Engineer: The target is a SnoaL-like domain-containing protein, and its site mixes aromatic and aliphatic side chains with charged ones. How does a binder cover the greasy surface without burying charges that have no partner?

The target sequence is: MSMHPPHTIAPSDLPQTITRYLRAHRDRDTATAVTAFTGDATVTDDGNTYQGATAIEQWLKRSATEFTFTIELTDAQQTDPTHYVVTHHLEGNFPGGSVDLRYRFSLRDDLIERLIIEP

The starting nanobody is: QLQLQESGPGLVKPSETLSLTCTVSGGSISERNYRWGWIRQPPGKGLEWIGHILDIRITKYNPSLENRVTISVDTSKNQFSLKLSSVTAADTAVYYCARGGRTPLSPPHRGQGTLVTVSS

Co-folded model of the target and the binder:
Amino acid sequence: MSMHPPHTIAPSDLPQTITRYLRAHRDRDTATAVTAFTGDATVTDDGNTYQGATAIEQWLKRSATEFTFTIELTDAQQTDPTHYVVTHHLEGNFPGGSVDLRYRFSLRDDLIERLIIEP
Amino acid sequence: QLQLQESGPGLVKPSETLSLTCTVSGGSISERNYRWGWIRQPPGKGLEWIGHILDIRITKYNPSLENRVTISVDTSKNQFSLKLSSVTAADTAVYYCARGGRTPLSPPHRGQGTLVTVSS
């Protein structure tokens, strides 16, 4: 597997698992969003780590009830065959009102094994 | 374990200044990459963000309140505070202090909340 420089891809060229997760998350469909992860996956949101399907599902449910916000995909990059970086712009009723977030996806067996989210 | 506790008067007269303090224990207000702020919930309404301070230096306030609000820190006491001037009955709410990260995707750590009533 060769290491290539990151390159921009169309959102339609993202792996189906990533698009399933992003769509489910936008639609507040936590049950579907959780299916995109391996059983032992991790999500790290700005240094807060959620390990395994149960913790990830609870994290998804909590964010759906505390704040309301819109999510707009603004960039997609592939950094190697199993790693993607998707940038979103969020606006809503949370502190600051808006933020640009980078979602770093690591895939294994066509599922998300690690998701790192940071501004 | 991190704990936040609000303190201050529960009754404030109209046109006066609402003043609250948040005492932080089990963590340091000087820790980087955290936002320390205030949220309120008026009776029967949703949560409203008031403002925060990032890394004890950079303030951001809800635009609807920014002319009346000041958030400040006292690192020697591990405390931060809210002052909201020229209050009216519309400022009656439960006030929470909170520590949040840089994203809206994880819940903030909130205090228990304190009711402040604005009444003559």

Analyst: All structures and binding effects here are predictions, not measurements, and may be mistaken. The binder's CDR3 makes most of the starting contacts, reaching the target's acidic Asp45 and Asp46 and a hydrophobic patch around Phe69. The binder's Trp49 and His52 rest on a target loop at Pro95.

Engineer: The first trial puts glycine in place of the binder's Asn33, in CDR1, and aspartate in place of Leu105, in CDR3. What happens?

Analyst: Asn33 has no steady partner, while Leu105 lies against the target's Trp59, Phe69, Leu101 and Ile117. Predicted affinity is lower, and no reliable binding pose emerges. Trading hydrophobic contact for a charge may be costly, though the swaps aren't separated.

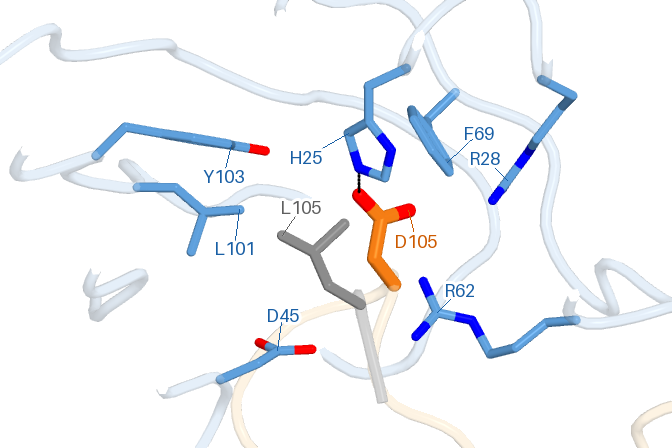
Aspartate (orange) in place of the binder's Leu105 (gray), with target residues including His25, Arg28 and Phe69 in blue. Throughout, dashed lines are the polar contacts of just the one model drawn; the text counts only contacts that most of the models share.

Engineer: What about isoleucine in place of both Arg102 and Leu105 in CDR3?

Analyst: Arg102 forms a salt bridge with the target's Asp46 and touches Pro119, and Leu105 covers the hydrophobic patch. The calculation disfavors the pair. The binder's placement is uncertain, so lost charge pairing and altered branching are only possible causes.

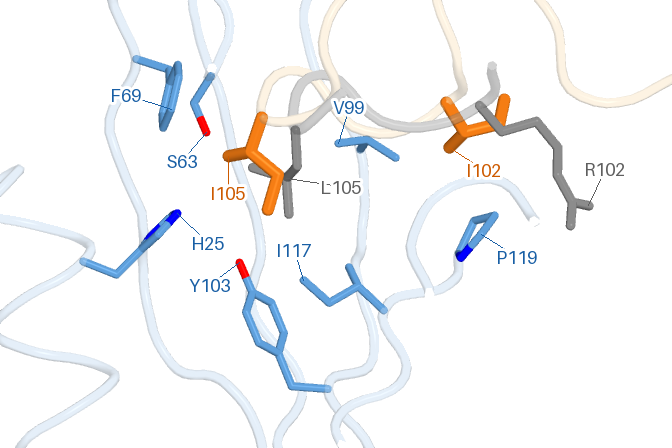
Isoleucine in place of Arg102 and Leu105, with the target's Phe69, Ile117 and Pro119.

Engineer: And isoleucine in place of His52, in CDR2?

Analyst: His52 leans on the target's Pro95. Predicted affinity is much higher, and this becomes the baseline, the design that further swaps build on. Ile52 reaches both Pro95 and Gly96. The binder's Trp49 adds contacts with target Asn93 and Gly97, and its Pro104 with target Val99. An aliphatic side chain may seat this design better against the loop.

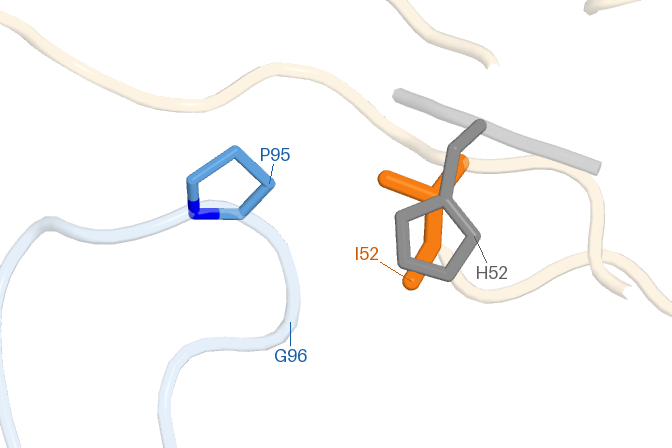
Isoleucine in place of His52, with the target's Pro95 and Gly96.

Engineer: On that baseline, what does aspartate in place of Leu105 do alone?

Analyst: The leucine still covers the patch, its backbone hydrogen-bonded to the target's Trp59. The swap is strongly disfavored by the calculation, and no dependable pose remains. In this setting, aspartate apparently cannot repay the lost packing and the cost of shedding water.

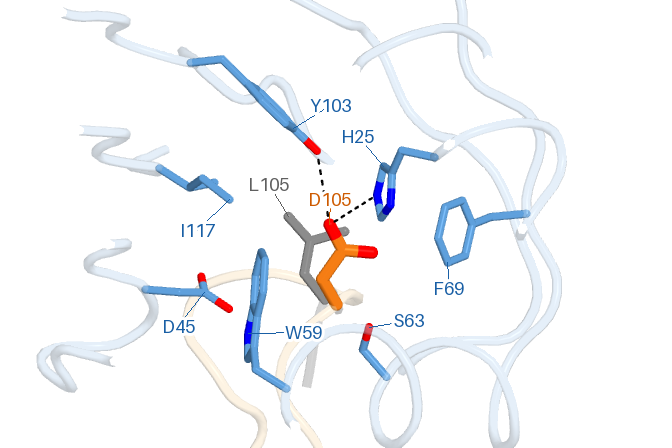
Aspartate in place of Leu105, with the target's Trp59, Phe69 and Ile117.

Engineer: Suppose tryptophan goes in place of Ile52, lysine in place of Arg102 and isoleucine in place of Leu105.

Analyst: The old residues meet the target's Pro95 loop, Asp46 and the hydrophobic patch, respectively. Predicted affinity is lower. The pose shifts, and the binder's Trp49 leaves the loop. Trp52 touches target Pro95 but not Gly96, Lys102 makes no salt bridge, and Ile105 exchanges target Trp59 for His25 and Ser63. Any of these could contribute.

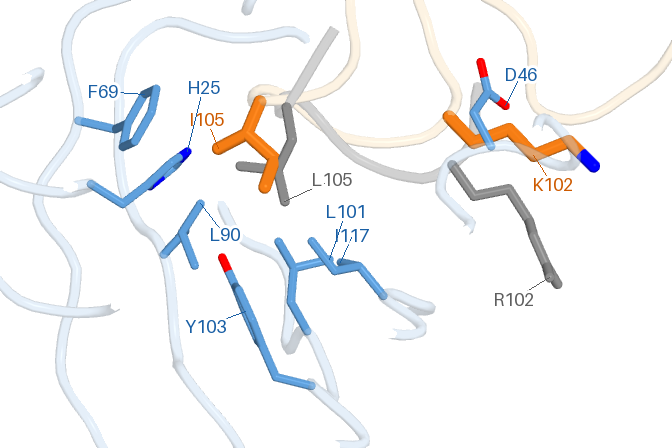
Isoleucine in place of Leu105 and lysine in place of Arg102, with the target's His25, Asp46 and Phe69.

Engineer: How does tyrosine in place of Arg102 fare?

Analyst: Arginine pairs with the target's Asp46 and touches Pro119. This swap is disfavored by the calculation. Tyrosine keeps the Pro119 contact and the backbone hydrogen bond to Asp46 but loses the salt bridge, which suggests that the charge pairing matters.

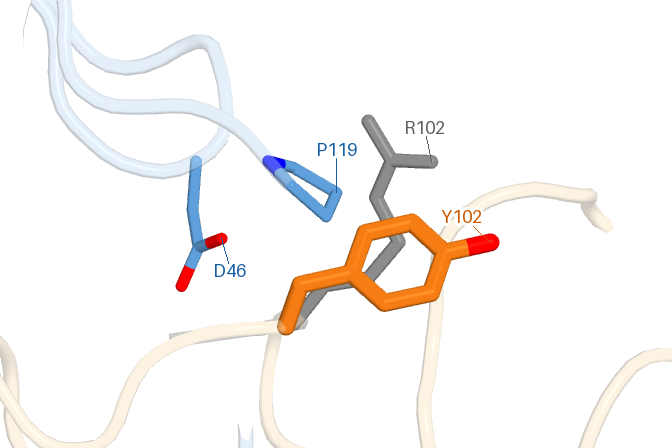
Tyrosine in place of Arg102, with the target's Asp46 and Pro119.

Engineer: Take valine in place of Arg102, arginine in place of Thr103 and serine in place of Leu105.

Analyst: Arg102 pairs with target Asp46, Thr103 hydrogen-bonds to target Asp45, and Leu105 covers the patch. Predicted affinity is far lower. Arg103 forms a salt bridge with Asp45, but the one to Asp46 disappears, and Ser105 retains only Phe69 of the leucine's partners. The losses probably outweigh the new pairing.

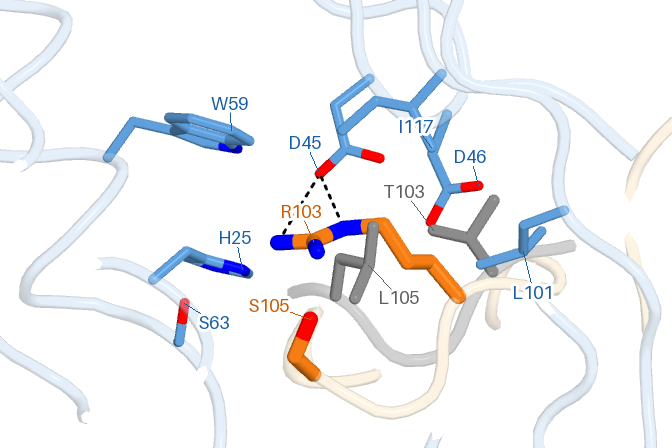
Serine in place of Leu105 and arginine in place of Thr103, with the target's Asp45, Trp59 and Ser63.

Engineer: What about leucine in place of Gly100, in CDR3, with aspartate in place of Leu105?

Analyst: Gly100 has no lasting contact, and Leu105 sits on the patch as before. The calculation favors this pair, and both swaps enter the baseline. Leu100 rests on the target's Pro95, while Asp105 finds polar target partners: hydrogen bonds to His25 and Ser63, and a salt bridge with Arg28. The same aspartate was strongly disfavored without Leu100, so the leucine may hold CDR3 where that charge can be satisfied. Leu100 without the aspartate is untested.

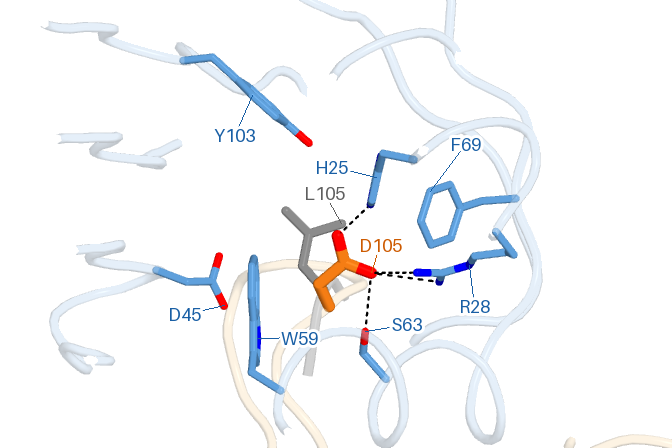
Aspartate in place of Leu105, with the target's His25, Arg28, Trp59 and Ser63.

Engineer: And alanine in place of Arg35, in CDR1, with glycine in place of Pro107, in CDR3?

Analyst: Arg35 grazes the target's Pro95 and Gly96, and Pro107 lies against its Arg62. Predicted affinity is much lower, with no settled pose. Glycine may loosen a loop that proline stiffens, but losing the arginine could matter as much.

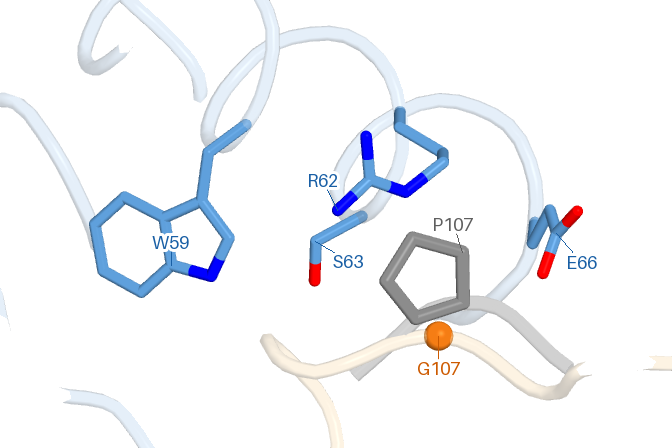
Glycine in place of Pro107, with the target's Arg62 and Glu66.

Engineer: What comes of histidine in place of Ile52 and glycine in place of both Ile56 and Pro108?

Analyst: Ile52 touches target Pro95, Ile56 in CDR2 has no steady partner, and Pro108 in CDR3 now meets target Phe67. Predicted affinity is higher, and all three swaps join the baseline. His52 only brushes target Gly96, and neither glycine holds a contact. Elsewhere, the binder's Arg35 settles on target Pro95, framework Ile39 meets target Phe67, and framework Leu47 bonds backbone to backbone with target Glu66. Added flexibility may let the framework approach, though no single swap can take the credit.

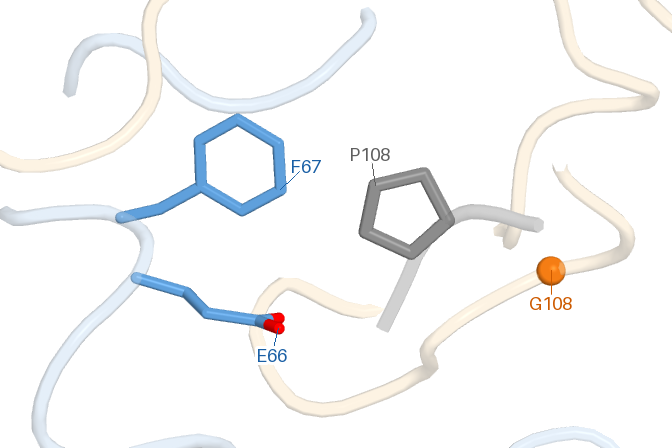
Glycine in place of Pro108, with the target's Glu66 and Phe67.

Engineer: What does serine in place of Thr103 do?

Analyst: Threonine hydrogen-bonds to the target's Asp45 and nestles against Asp45, Asp46 and Leu101. The calculation strongly disfavors the swap. Serine keeps only the Leu101 contact, and several hydrogen bonds elsewhere vanish, although the binder's Ser106 gains one to Asp45. Threonine's methyl group probably both fills space and orients the hydroxyl.

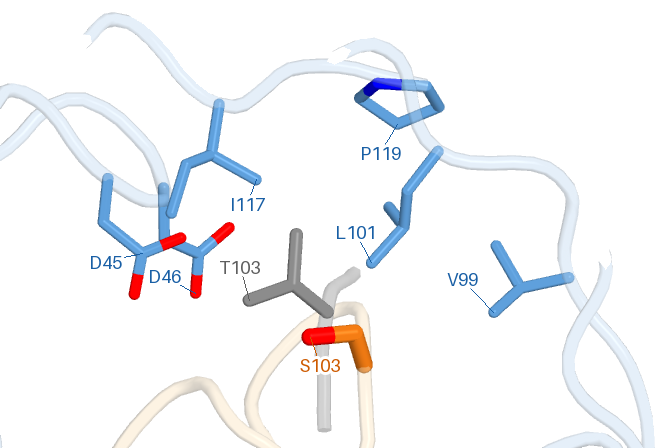
Serine in place of Thr103, with the target's Asp45, Asp46 and Leu101.

Engineer: Consider glutamate in place of Leu100, proline in place of Gly101 and leucine in place of Pro104.

Analyst: Leu100 touches target Pro95, Gly101 skims target Asp46 and Pro95, and Pro104 fits against target Phe69, Leu90 and Phe94. Predicted affinity is far lower. No trustworthy pose shows why, but a charge beside a nonpolar ring or a reshaped CDR3 backbone could be responsible.

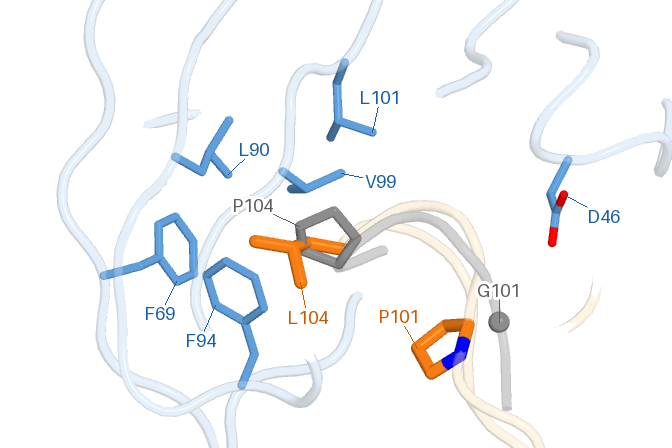
Leucine in place of Pro104 and proline in place of Gly101, with the target's Asp46, Phe69, Leu90 and Phe94.

Engineer: How about threonine in place of Arg35 and lysine in place of Asp105?

Analyst: Arg35 rests on target Pro95, and Asp105 engages target His25, Arg28 and Ser63. This pair is heavily disfavored by the calculation. Thr35 makes no steady contact. Lys105 hydrogen-bonds to the target's His25 and Tyr103 but cannot pair with Arg28, so the charge reversal is a plausible contributor.

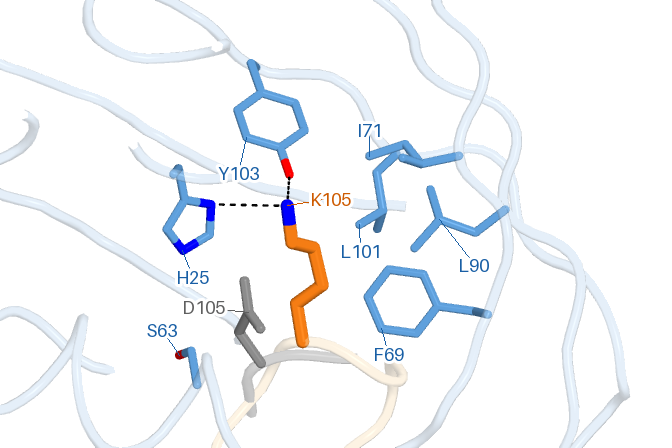
Lysine in place of Asp105, with the target's His25, Ser63 and Tyr103.

Engineer: And lysine in place of both Leu100 and Asp105, with asparagine in place of Pro107?

Analyst: The old residues meet the target's Pro95, the polar group around Arg28, and Arg62, respectively. Predicted affinity comes out much lower. The binder shifts: Lys100 pairs with target Glu66, Lys105 lies on target Phe69 and Ile71, and Asn107 stays on Arg62. The new salt bridge seems a poor exchange for the Pro95 packing and the aspartate's polar network.

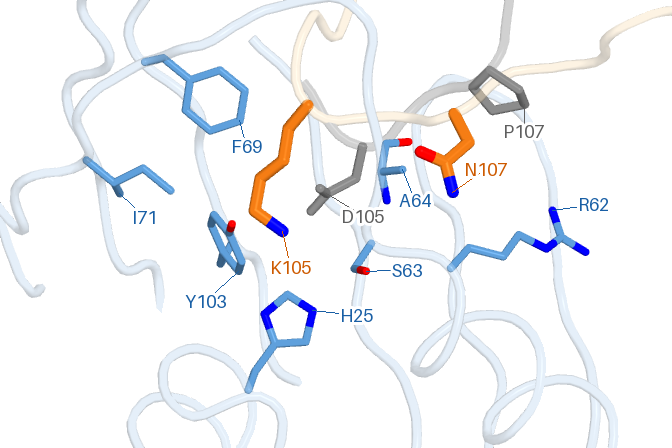
Lysine in place of Asp105 and asparagine in place of Pro107, with the target's Arg62, Phe69 and Ile71.

Engineer: What of serine in place of Lys60, in CDR2, leucine in place of Arg102 and arginine in place of Thr103?

Analyst: Lys60 hydrogen-bonds to the backbone of target Gly96, and the other two hold the target's Asp46 and Asp45. The combination is strongly disfavored by the calculation, and the binder has no clear placement. Disturbing these polar anchors together is the likely cost.

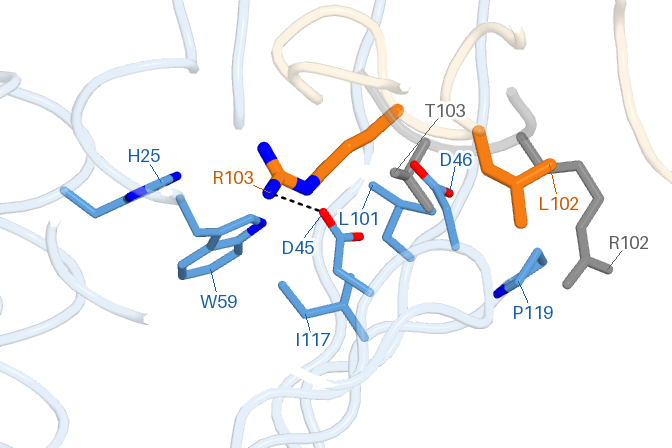
Arginine in place of Thr103 and leucine in place of Arg102, with the target's Asp45, Asp46 and Pro119.

Engineer: And arginine in place of His52 with phenylalanine in place of Leu100?

Analyst: His52 lightly touches target Gly96, and Leu100 sits on target Pro95. Predicted affinity is far lower. Larger side chains might crowd that loop, but without a reliable pose the contacts cannot confirm it.

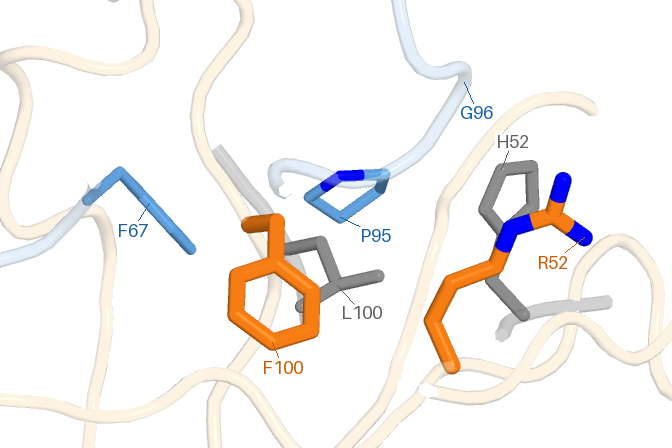
Phenylalanine in place of Leu100 and arginine in place of His52, with the target's Phe67, Pro95 and Gly96.

Engineer: Which design is best overall?

Analyst: The baseline from the tenth trial, whose predicted affinity is far higher than the start's and whose interface is modelled with confidence. It carries glycine in place of Ile56 and Pro108, leucine in place of Gly100 and aspartate in place of Leu105. Position 52 is histidine again.

Its sequence is: QLQLQESGPGLVKPSETLSLTCTVSGGSISERNYRWGWIRQPPGKGLEWIGHILDGRITKYNPSLENRVTISVDTSKNQFSLKLSSVTAADTAVYYCARLGRTPDSPGHRGQGTLVTVSS

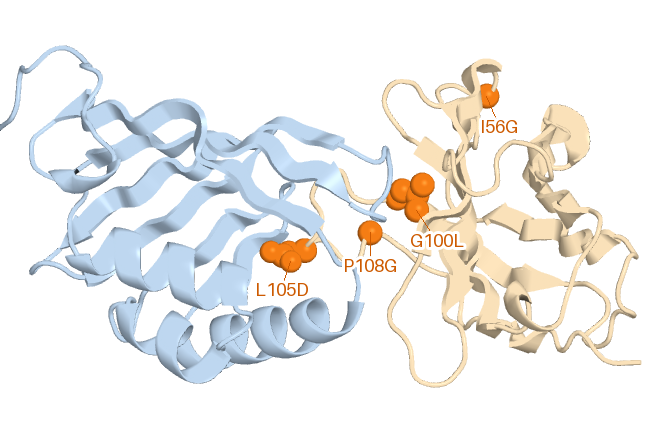
The final complex, with the target pale blue, the binder pale orange and the side chains that differ from the start as orange spheres.

Engineer: So what does this target want from a binder?

Analyst: The predictions favor a CDR3 that matches each part of the site: arginine at 102 for the target's Asp46, threonine at 103 for its Asp45, and proline at 104 against its Phe69, Leu90 and Phe94. At 105, leucine suits the hydrophobic patch, while aspartate facing target His25, Arg28 and Ser63 is favored only alongside the binder's Leu100. The binder's Arg35, Trp49, Lys60 and Leu100 hold the target's Pro95 loop, and its framework meets target Glu66 and Phe67. The best choice at 52 may depend on the surrounding design.

The clearest things to avoid are tyrosine at 102, serine at 103 and unsupported aspartate at 105, each disfavored alone. Lysine at 105, charge at 100, extra bulk at 52 and removal of Pro104 or Pro107 are disfavored only in combinations, so those warnings are less certain.